Designing a Minibinder for a Clostridium DUF3785 Protein

An exposed protein surface rich in both tyrosine and glutamate poses a chemical problem: a binder must cover aromatic rings without burying charges or hydroxyl groups that then lack partners. The target, a DUF3785 domain-containing protein from Clostridium, presents such a surface across its strands and neighbouring loops. All structures and outcomes here are computational predictions, not laboratory measurements.

Target sequence: MIYKFKFEDKEYTLEEENLEYFANDENEELQEFDTEKVLELLSNSNEAEFQNAYYESCCSNCRAGKEEKKKVFDFLEFYFYAYGKNNKFITSSIDNQYDKKSFTRLNREGIVDKSYLVTVIVCKNCGMYSIEVEEFEL

Starting binder, 74 residues: GAFMRPYYTEEELEAELEYLRKRIEEAKEYDPERAEELFKELERGREIVRESGDPEAFAKWRKYFRFILDEFKQ

Structure prediction before any mutation:
């Protein structure tokens, strides 16, 4: 699965070959939710709008900004929510299933029991990207 | 954990607080009692920033608040 987007006249390609890492919270990994699923969701949604984001560490692949001794490093970021039941992925905030009902409504209907923040972080210089999945406590 | 640590400037922080304020104003017509609660939460976020700049506390508060706002509009 491949996802492409443009930001400020530069095209970025997200695929398995340029993934740096996919990380979950330590205790309860969301099952049936991997890089391929994320790229599929991004490709089908047309709602992804990557924005400038700033991080304390440089890209581990190209280290852009390190030689200039920057203290703040430039990335692109997009986040969305994944909703699970019994630690398995059910739907997301960018999925077209369930008429885009909120987590609260889906939870009340017994369809989901947990919400996860999914953050896609892309290096502006080399295009390597990472995916971080963090459970919310409501 | 292994998660990347985001950074924010005071300028970015002020822009984020103003964005959140506008979102609550837009939602006020739907549920004014809930909007009042959200304005109080926003002020708590401002206090975190003012006493500062614990970037981890702000990042956690920002994620929580954005989630609540996204849920509020559903």
């Amino acid at each position: 699965m491949i996802y492409k987007f443009k930001f400020e006249d530069k095209e970025y390609t997200l695929e398995e070959e340029n993934l740096e890492y996919f990380a979950n919270d330590e205790n309860e990994e969301l099952q049936e939710f991997d890089t391929e699923k994320v790229l599929e969701l991004l490709s089908n949604s047309n709602e992804a709008e990557f924005q400038n984001a700033y991080y304390e560490s440089c890209c581990s692949n190209c280290r852009a900004g390190k030689e200039e001794k920057k203290k703040v490093f430039d990335f692109l970021e997009f986040y969305f929510y994944a909703y699970g039941k019994n630690n398995k992925f059910i739907t997301s905030s960018i999925d077209n299933q369930y008429d885009k009902k909120s987590f609260t409504r889906l939870n009340r209907e017994g369809i989901v029991d947990k919400s996860y923040l999914v953050t896609v972080i892309v290096c502006k210089n080399c295009g390597m990207y990472s995916i971080e999945v963090e459970e919310f406590e409501l | 954990g292994a998660f990347m640590r985001p950074y924010y400037t005071e300028e970015e922080l002020e822009a984020e607080l103003e964005y959140l304020r506008k979102r609550i104003e837009e939602a006020k017509e739907y549920d004014p009692e809930r909007a009042e609660e959200l304005f109080k939460e926003l002020e708590r976020g401002r206090e975190i920033v003012r006493e500062s700049g614990d970037p981890e506390a702000f990042a956690k508060w920002r994620k929580y608040f954005r989630f609540i706002l996204d849920e509020f509009k559903q």

In the starting model, the binder's N-terminal loop lies against target residues including Y55 and E132, its first helix meets target Y54, and its third helix crosses target Y79, Y81 and F103. Each candidate is compared with the baseline, the best design so far. All substitutions are in the binder.

1. Should the binder carry A2G and Y19R, its predicted affinity falls. Loop residue A2 only grazes target Y21, and glycine gives up that contact. In helix 1, Y19 has no steady partner, and arginine just reaches target Q51. Binder D70 also loses its hold on target Y81, although binder K63 gains a hydrogen bond there. The starting design remains the baseline.

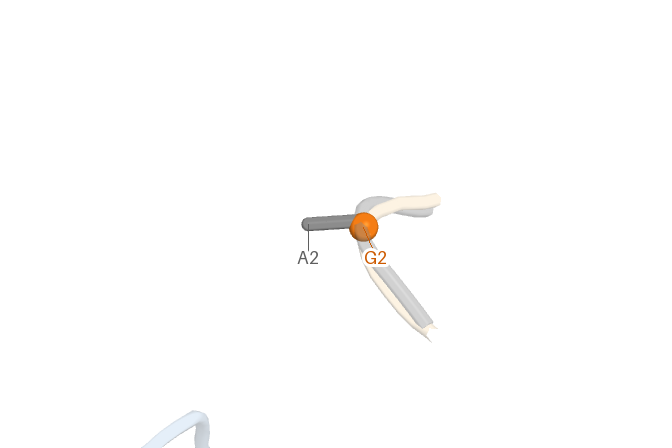
A2G, with no target residue near enough to draw; close-ups show the old side chain in gray, the new in orange and target residues in blue. In every panel, a dashed line is a polar contact in that particular model; some don't hold up in repeat predictions, and the text doesn't count them.

2. For E12V with D70T, the predicted binding outlook is positive. Valine in helix 1 packs on target Y54, as glutamate did. Threonine in helix 3 stays against target Y81 but gives up aspartate's hydrogen bond. Both remove a charge beside an aromatic ring, which may make burial easier, and binder R66 gains a salt bridge to target E77. The pair becomes the baseline.

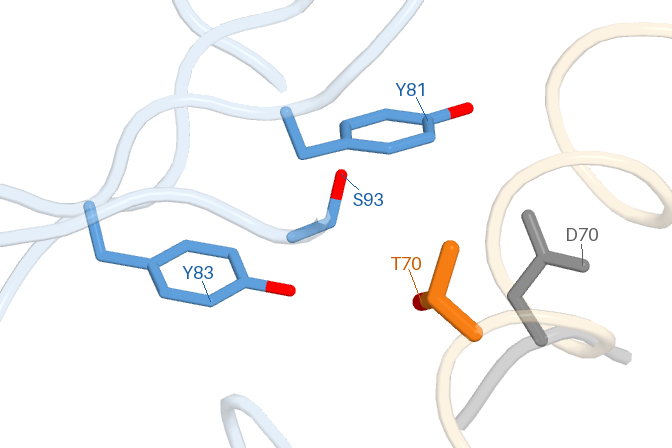
D70T with target Y81, Y83 and S93.

3. If F67W and T70H are applied, predicted binding goes down. In helix 3, tryptophan keeps phenylalanine's contacts with target Y81, F103, F136 and L138 and adds S115. Histidine reaches target S93 and hydrogen-bonds to Y83, while binder K73 loses its bond to the S93 backbone. The added contacts do not explain the decline, and neither substitution is kept.

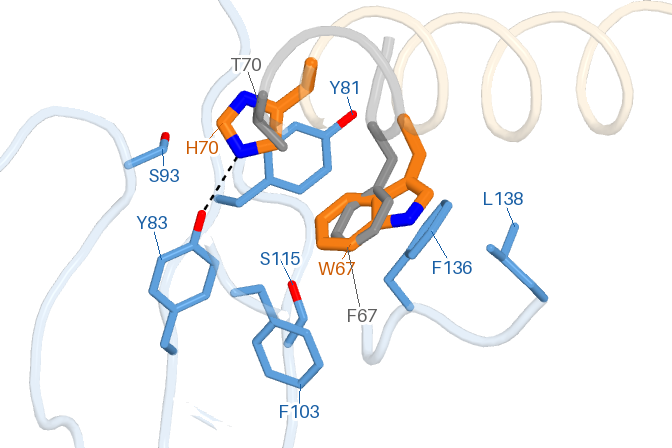
F67W and T70H with target Y81, Y83, S93, F103, S115, F136 and L138.

4. Should the binder carry M4D and Y7L, its predicted affinity drops sharply. The model can no longer place it reliably. In the baseline loop, M4 lies against target Y55, F75 and I121, a nonpolar patch that probably suits aspartate poorly. Y7 spans target Y54, Y55, E56 and V72, a wide reach for leucine. Either change could be responsible.

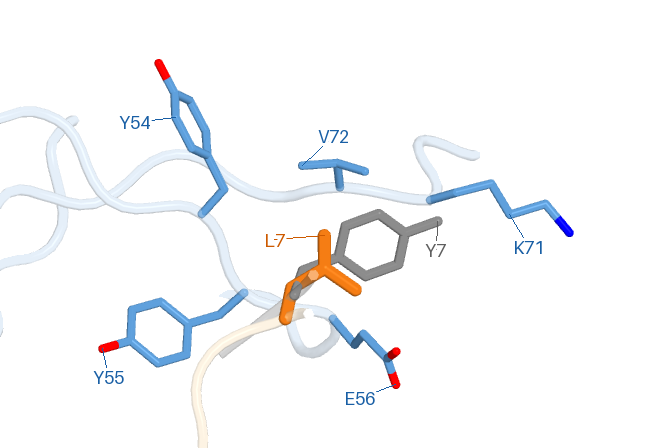
Y7L with target Y54, Y55, E56, K71 and V72.

5. The computed outlook for Y19N with E71S is strongly negative. Y19 now packs on target Q51, which the smaller asparagine only brushes. In helix 3, E71 accepts hydrogen bonds from target T104 and the F103 backbone. Serine appears too short to reach them and merely grazes target S102.

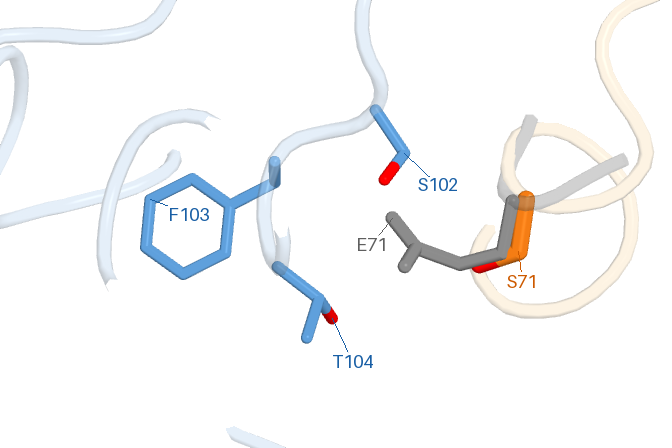
E71S with target S102, F103 and T104.

6. If P6E and V12E are applied, modelled binding goes down steeply. Proline in the loop rests on target Y55, whereas glutamate loses that contact and approaches the like charge of target E77. The salt bridge from binder R66 to E77 also disappears. Position 12 still touches target Y54 but regains its charge. Repulsion and a looser loop are plausible causes.

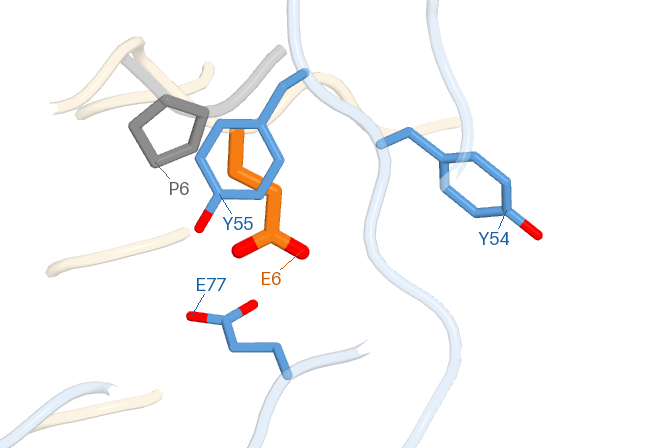
P6E with target Y54, Y55 and E77.

7. Should the binder carry M4S and F67W, its expected affinity falls a long way. No dependable binding arrangement emerges. Because the binder still docks with W67 in candidate 3, suspicion rests mainly on serine, which is probably too small and polar to replace methionine against target Y55, F75 and I121.

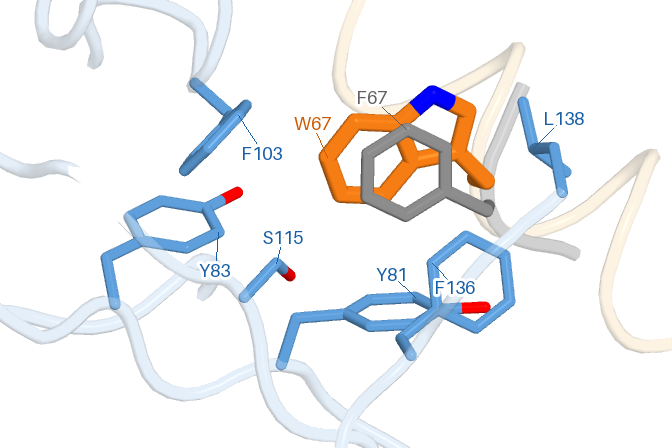
F67W with target Y81, Y83, F103, S115, F136 and L138.

8. For R66W with F67E, the predicted outlook is very poor. The binder's position again becomes uncertain. R66 pairs with target E77 and lies on Y79, and tryptophan cannot supply that charge. Glutamate at 67 offers a carboxylate to the largely nonpolar surface that phenylalanine covered. Both changes look unsuitable, though their effects cannot be separated.

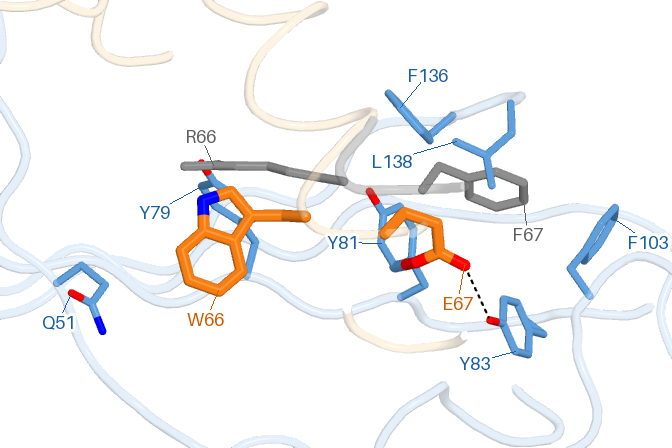
F67E and R66W with target Q51, Y79, Y81, Y83, F103, F136 and L138.

9. If A2V and M4E are applied, predicted binding declines severely. The model finds no convincing complex. A2 contributes little contact, while M4 both packs and makes a backbone hydrogen bond to target E132. Aspartate, serine and glutamate at 4 all accompany the same collapse, suggesting a need for a hydrophobic side chain, although none is tested alone.

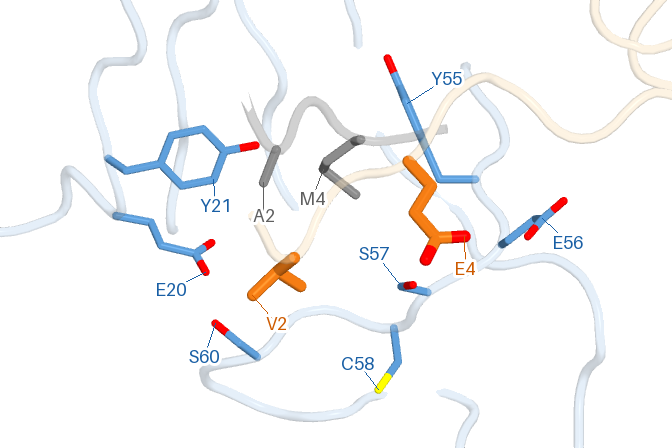
M4E and A2V with target E20, Y21, Y55, E56, S57, C58 and S60.

10. Should the binder carry A15I and L69I, its predicted affinity rises substantially. Alanine at 15 has no steady partner, but isoleucine reaches target Y54, joining V12 from the preceding turn of helix 1. Along that helix, Y19 gains target Y79 and K22 forms a salt bridge with target E49. Position 69, in helix 3, has no steady target contact either way. Better seating of helix 1 is a reasonable inference, and both substitutions enter the baseline.

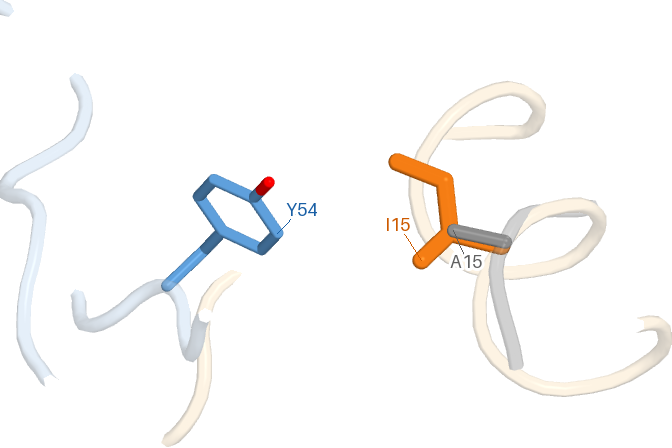
A15I with target Y54.

11. The modelled outlook for F67E with E71V is strongly unfavorable. Glutamate at 67 loses target Y81, F103 and L138 and sits near the like charge of target E134. Valine at 71 makes a backbone hydrogen bond to target T104 but cannot reproduce the carboxylate's network with S102, F103 and T104. Binder K63 also loses its salt bridge to E134. Each position seems to receive the chemistry that suits the other.

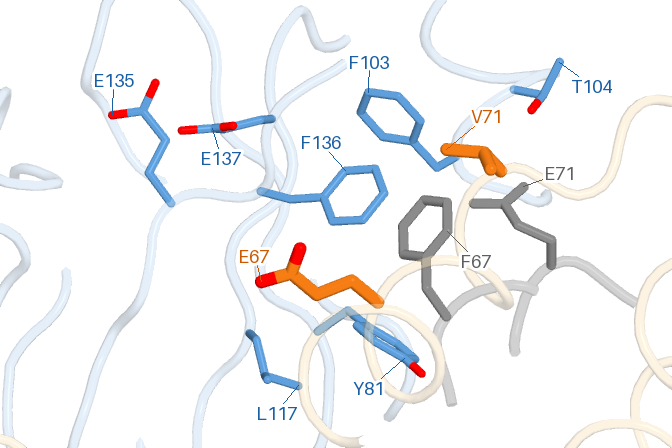
F67E and E71V with target Y81, F103, T104, L117, E135, F136 and E137.

12. If F3N and R66V are applied, computed binding goes down sharply. The F3 ring covers target A23, N24 and E132 to E134. Asparagine trades that broad packing for contact with target Y21 and a backbone bond to E132. Valine at 66 touches target Y81 but gives up E77 and Y79. Binder R62 takes over those partners, apparently without making up for the combined losses.

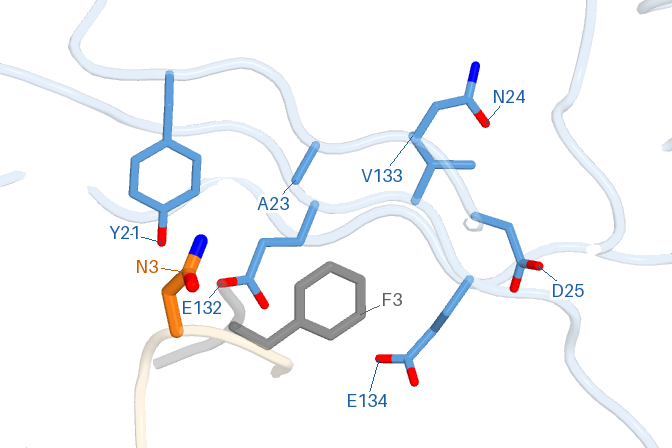
F3N with target Y21, A23, N24, D25, E132, V133 and E134.

13. Should the binder carry R66K and F67L, its expected affinity falls steeply. Lysine preserves the contacts with target E77 and Y79. Leucine keeps target Y81 and F136 and gains L117, but loses F103 and L138. The helix 1 contacts gained in candidate 10 also vanish. Hydrophobicity alone may not suffice at 67, though lysine could share responsibility.

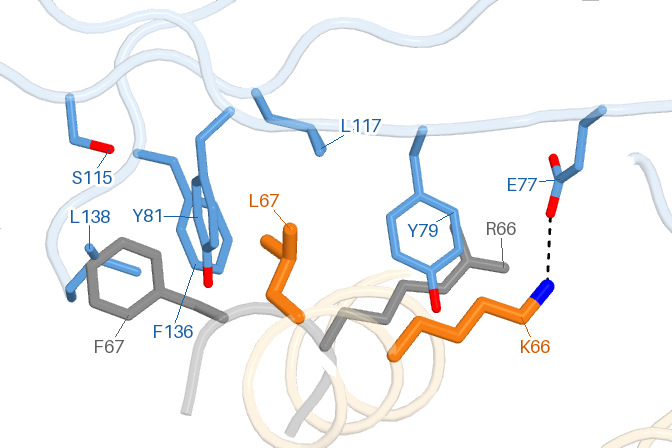
F67L and R66K with target E77, Y79, Y81, S115, L117, F136 and L138.

14. For Y30I with I48E, the predicted outlook is favorable. Neither position, in helices 1 and 2 respectively, has a steady target contact before or after. Binder Q74 gains packing on target S93, but the contacts otherwise leave the improvement unexplained. Both substitutions join the baseline.

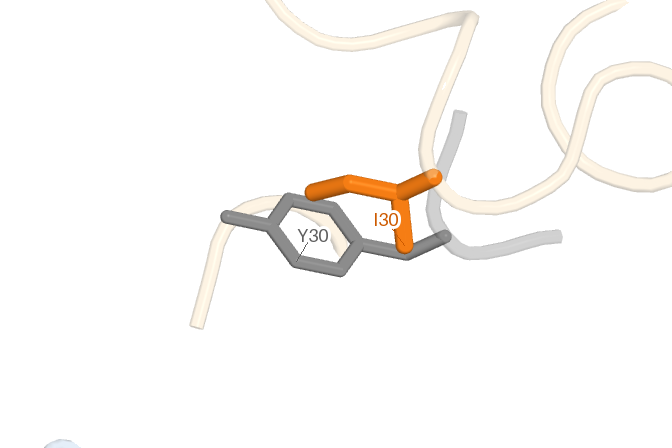
Y30I, with no target residue near enough to draw.

15. If A2G and Y19R are applied to this baseline, predicted binding stays about flat. Glycine skims target Y21, A23 and E132. Arginine gives up target Y79 but hydrogen-bonds to Q51 and the N52 backbone, perhaps offsetting that loss and the lost bridge from binder K22 to target E49. The same pair is unfavorable in candidate 1, so its effect depends on context. It is not adopted.

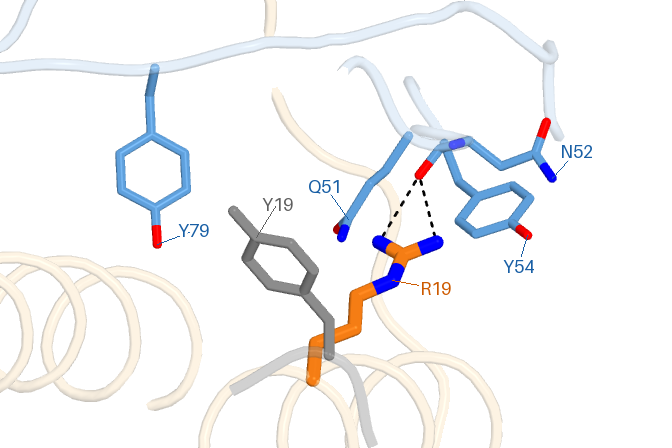
Y19R with target Q51, N52, Y54 and Y79.

16. Should the binder carry A2G and A59V, its predicted affinity holds roughly steady. Position 2 again makes only glancing contacts, and neither alanine nor valine at 59, in helix 3, engages the target steadily. The baseline is unchanged.

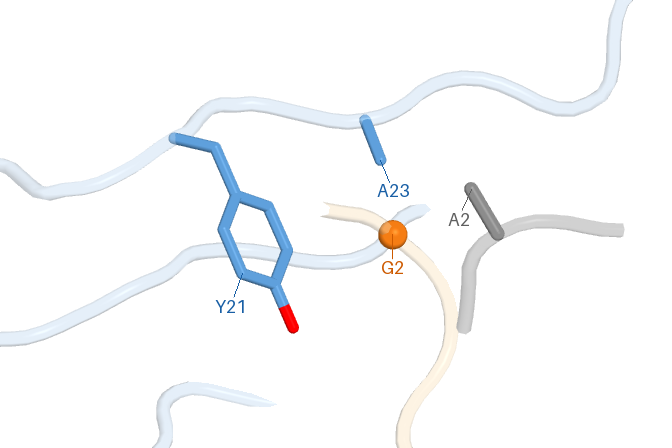
A2G with target Y21 and A23.

The best design is candidate 14, which carries E12V, A15I, Y30I, I48E, L69I and D70T. Its interface is modelled with confidence, and it is predicted to bind far better than the starting design.

Final sequence: GAFMRPYYTEEVLEIELEYLRKRIEEAKEIDPERAEELFKELERGREEVRESGDPEAFAKWRKYFRFIITEFKQ

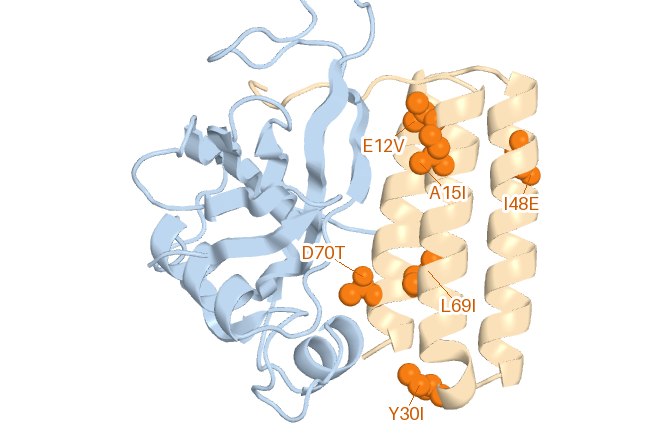
The final complex, with the target in pale blue, the binder in pale orange and side chains that differ from the start as orange spheres.

Since substitutions come in pairs, preferences at individual positions remain inferences. In the binder's loop, the predictions favor an aromatic ring at 3, hydrophobic methionine at 4 against target Y55, F75 and I121, and retention of P6 and Y7. In helix 1, they favor branched nonpolar residues at 12 and 15 against target Y54, and a long side chain at 19 that reaches target Q51.

In helix 3, they favor arginine at 66 for target E77 and Y79, phenylalanine at 67 for target Y81, F103, F136 and L138, small neutral threonine at 70, and glutamate at 71 for the hydrogen-bond donors of target S102 to T104. They disfavor polar replacements at 3 and 4, acidic residues at 6 and 67 near the target's own glutamates, and short side chains at 71. At 67, neither tryptophan nor leucine appears in a design that matches its baseline.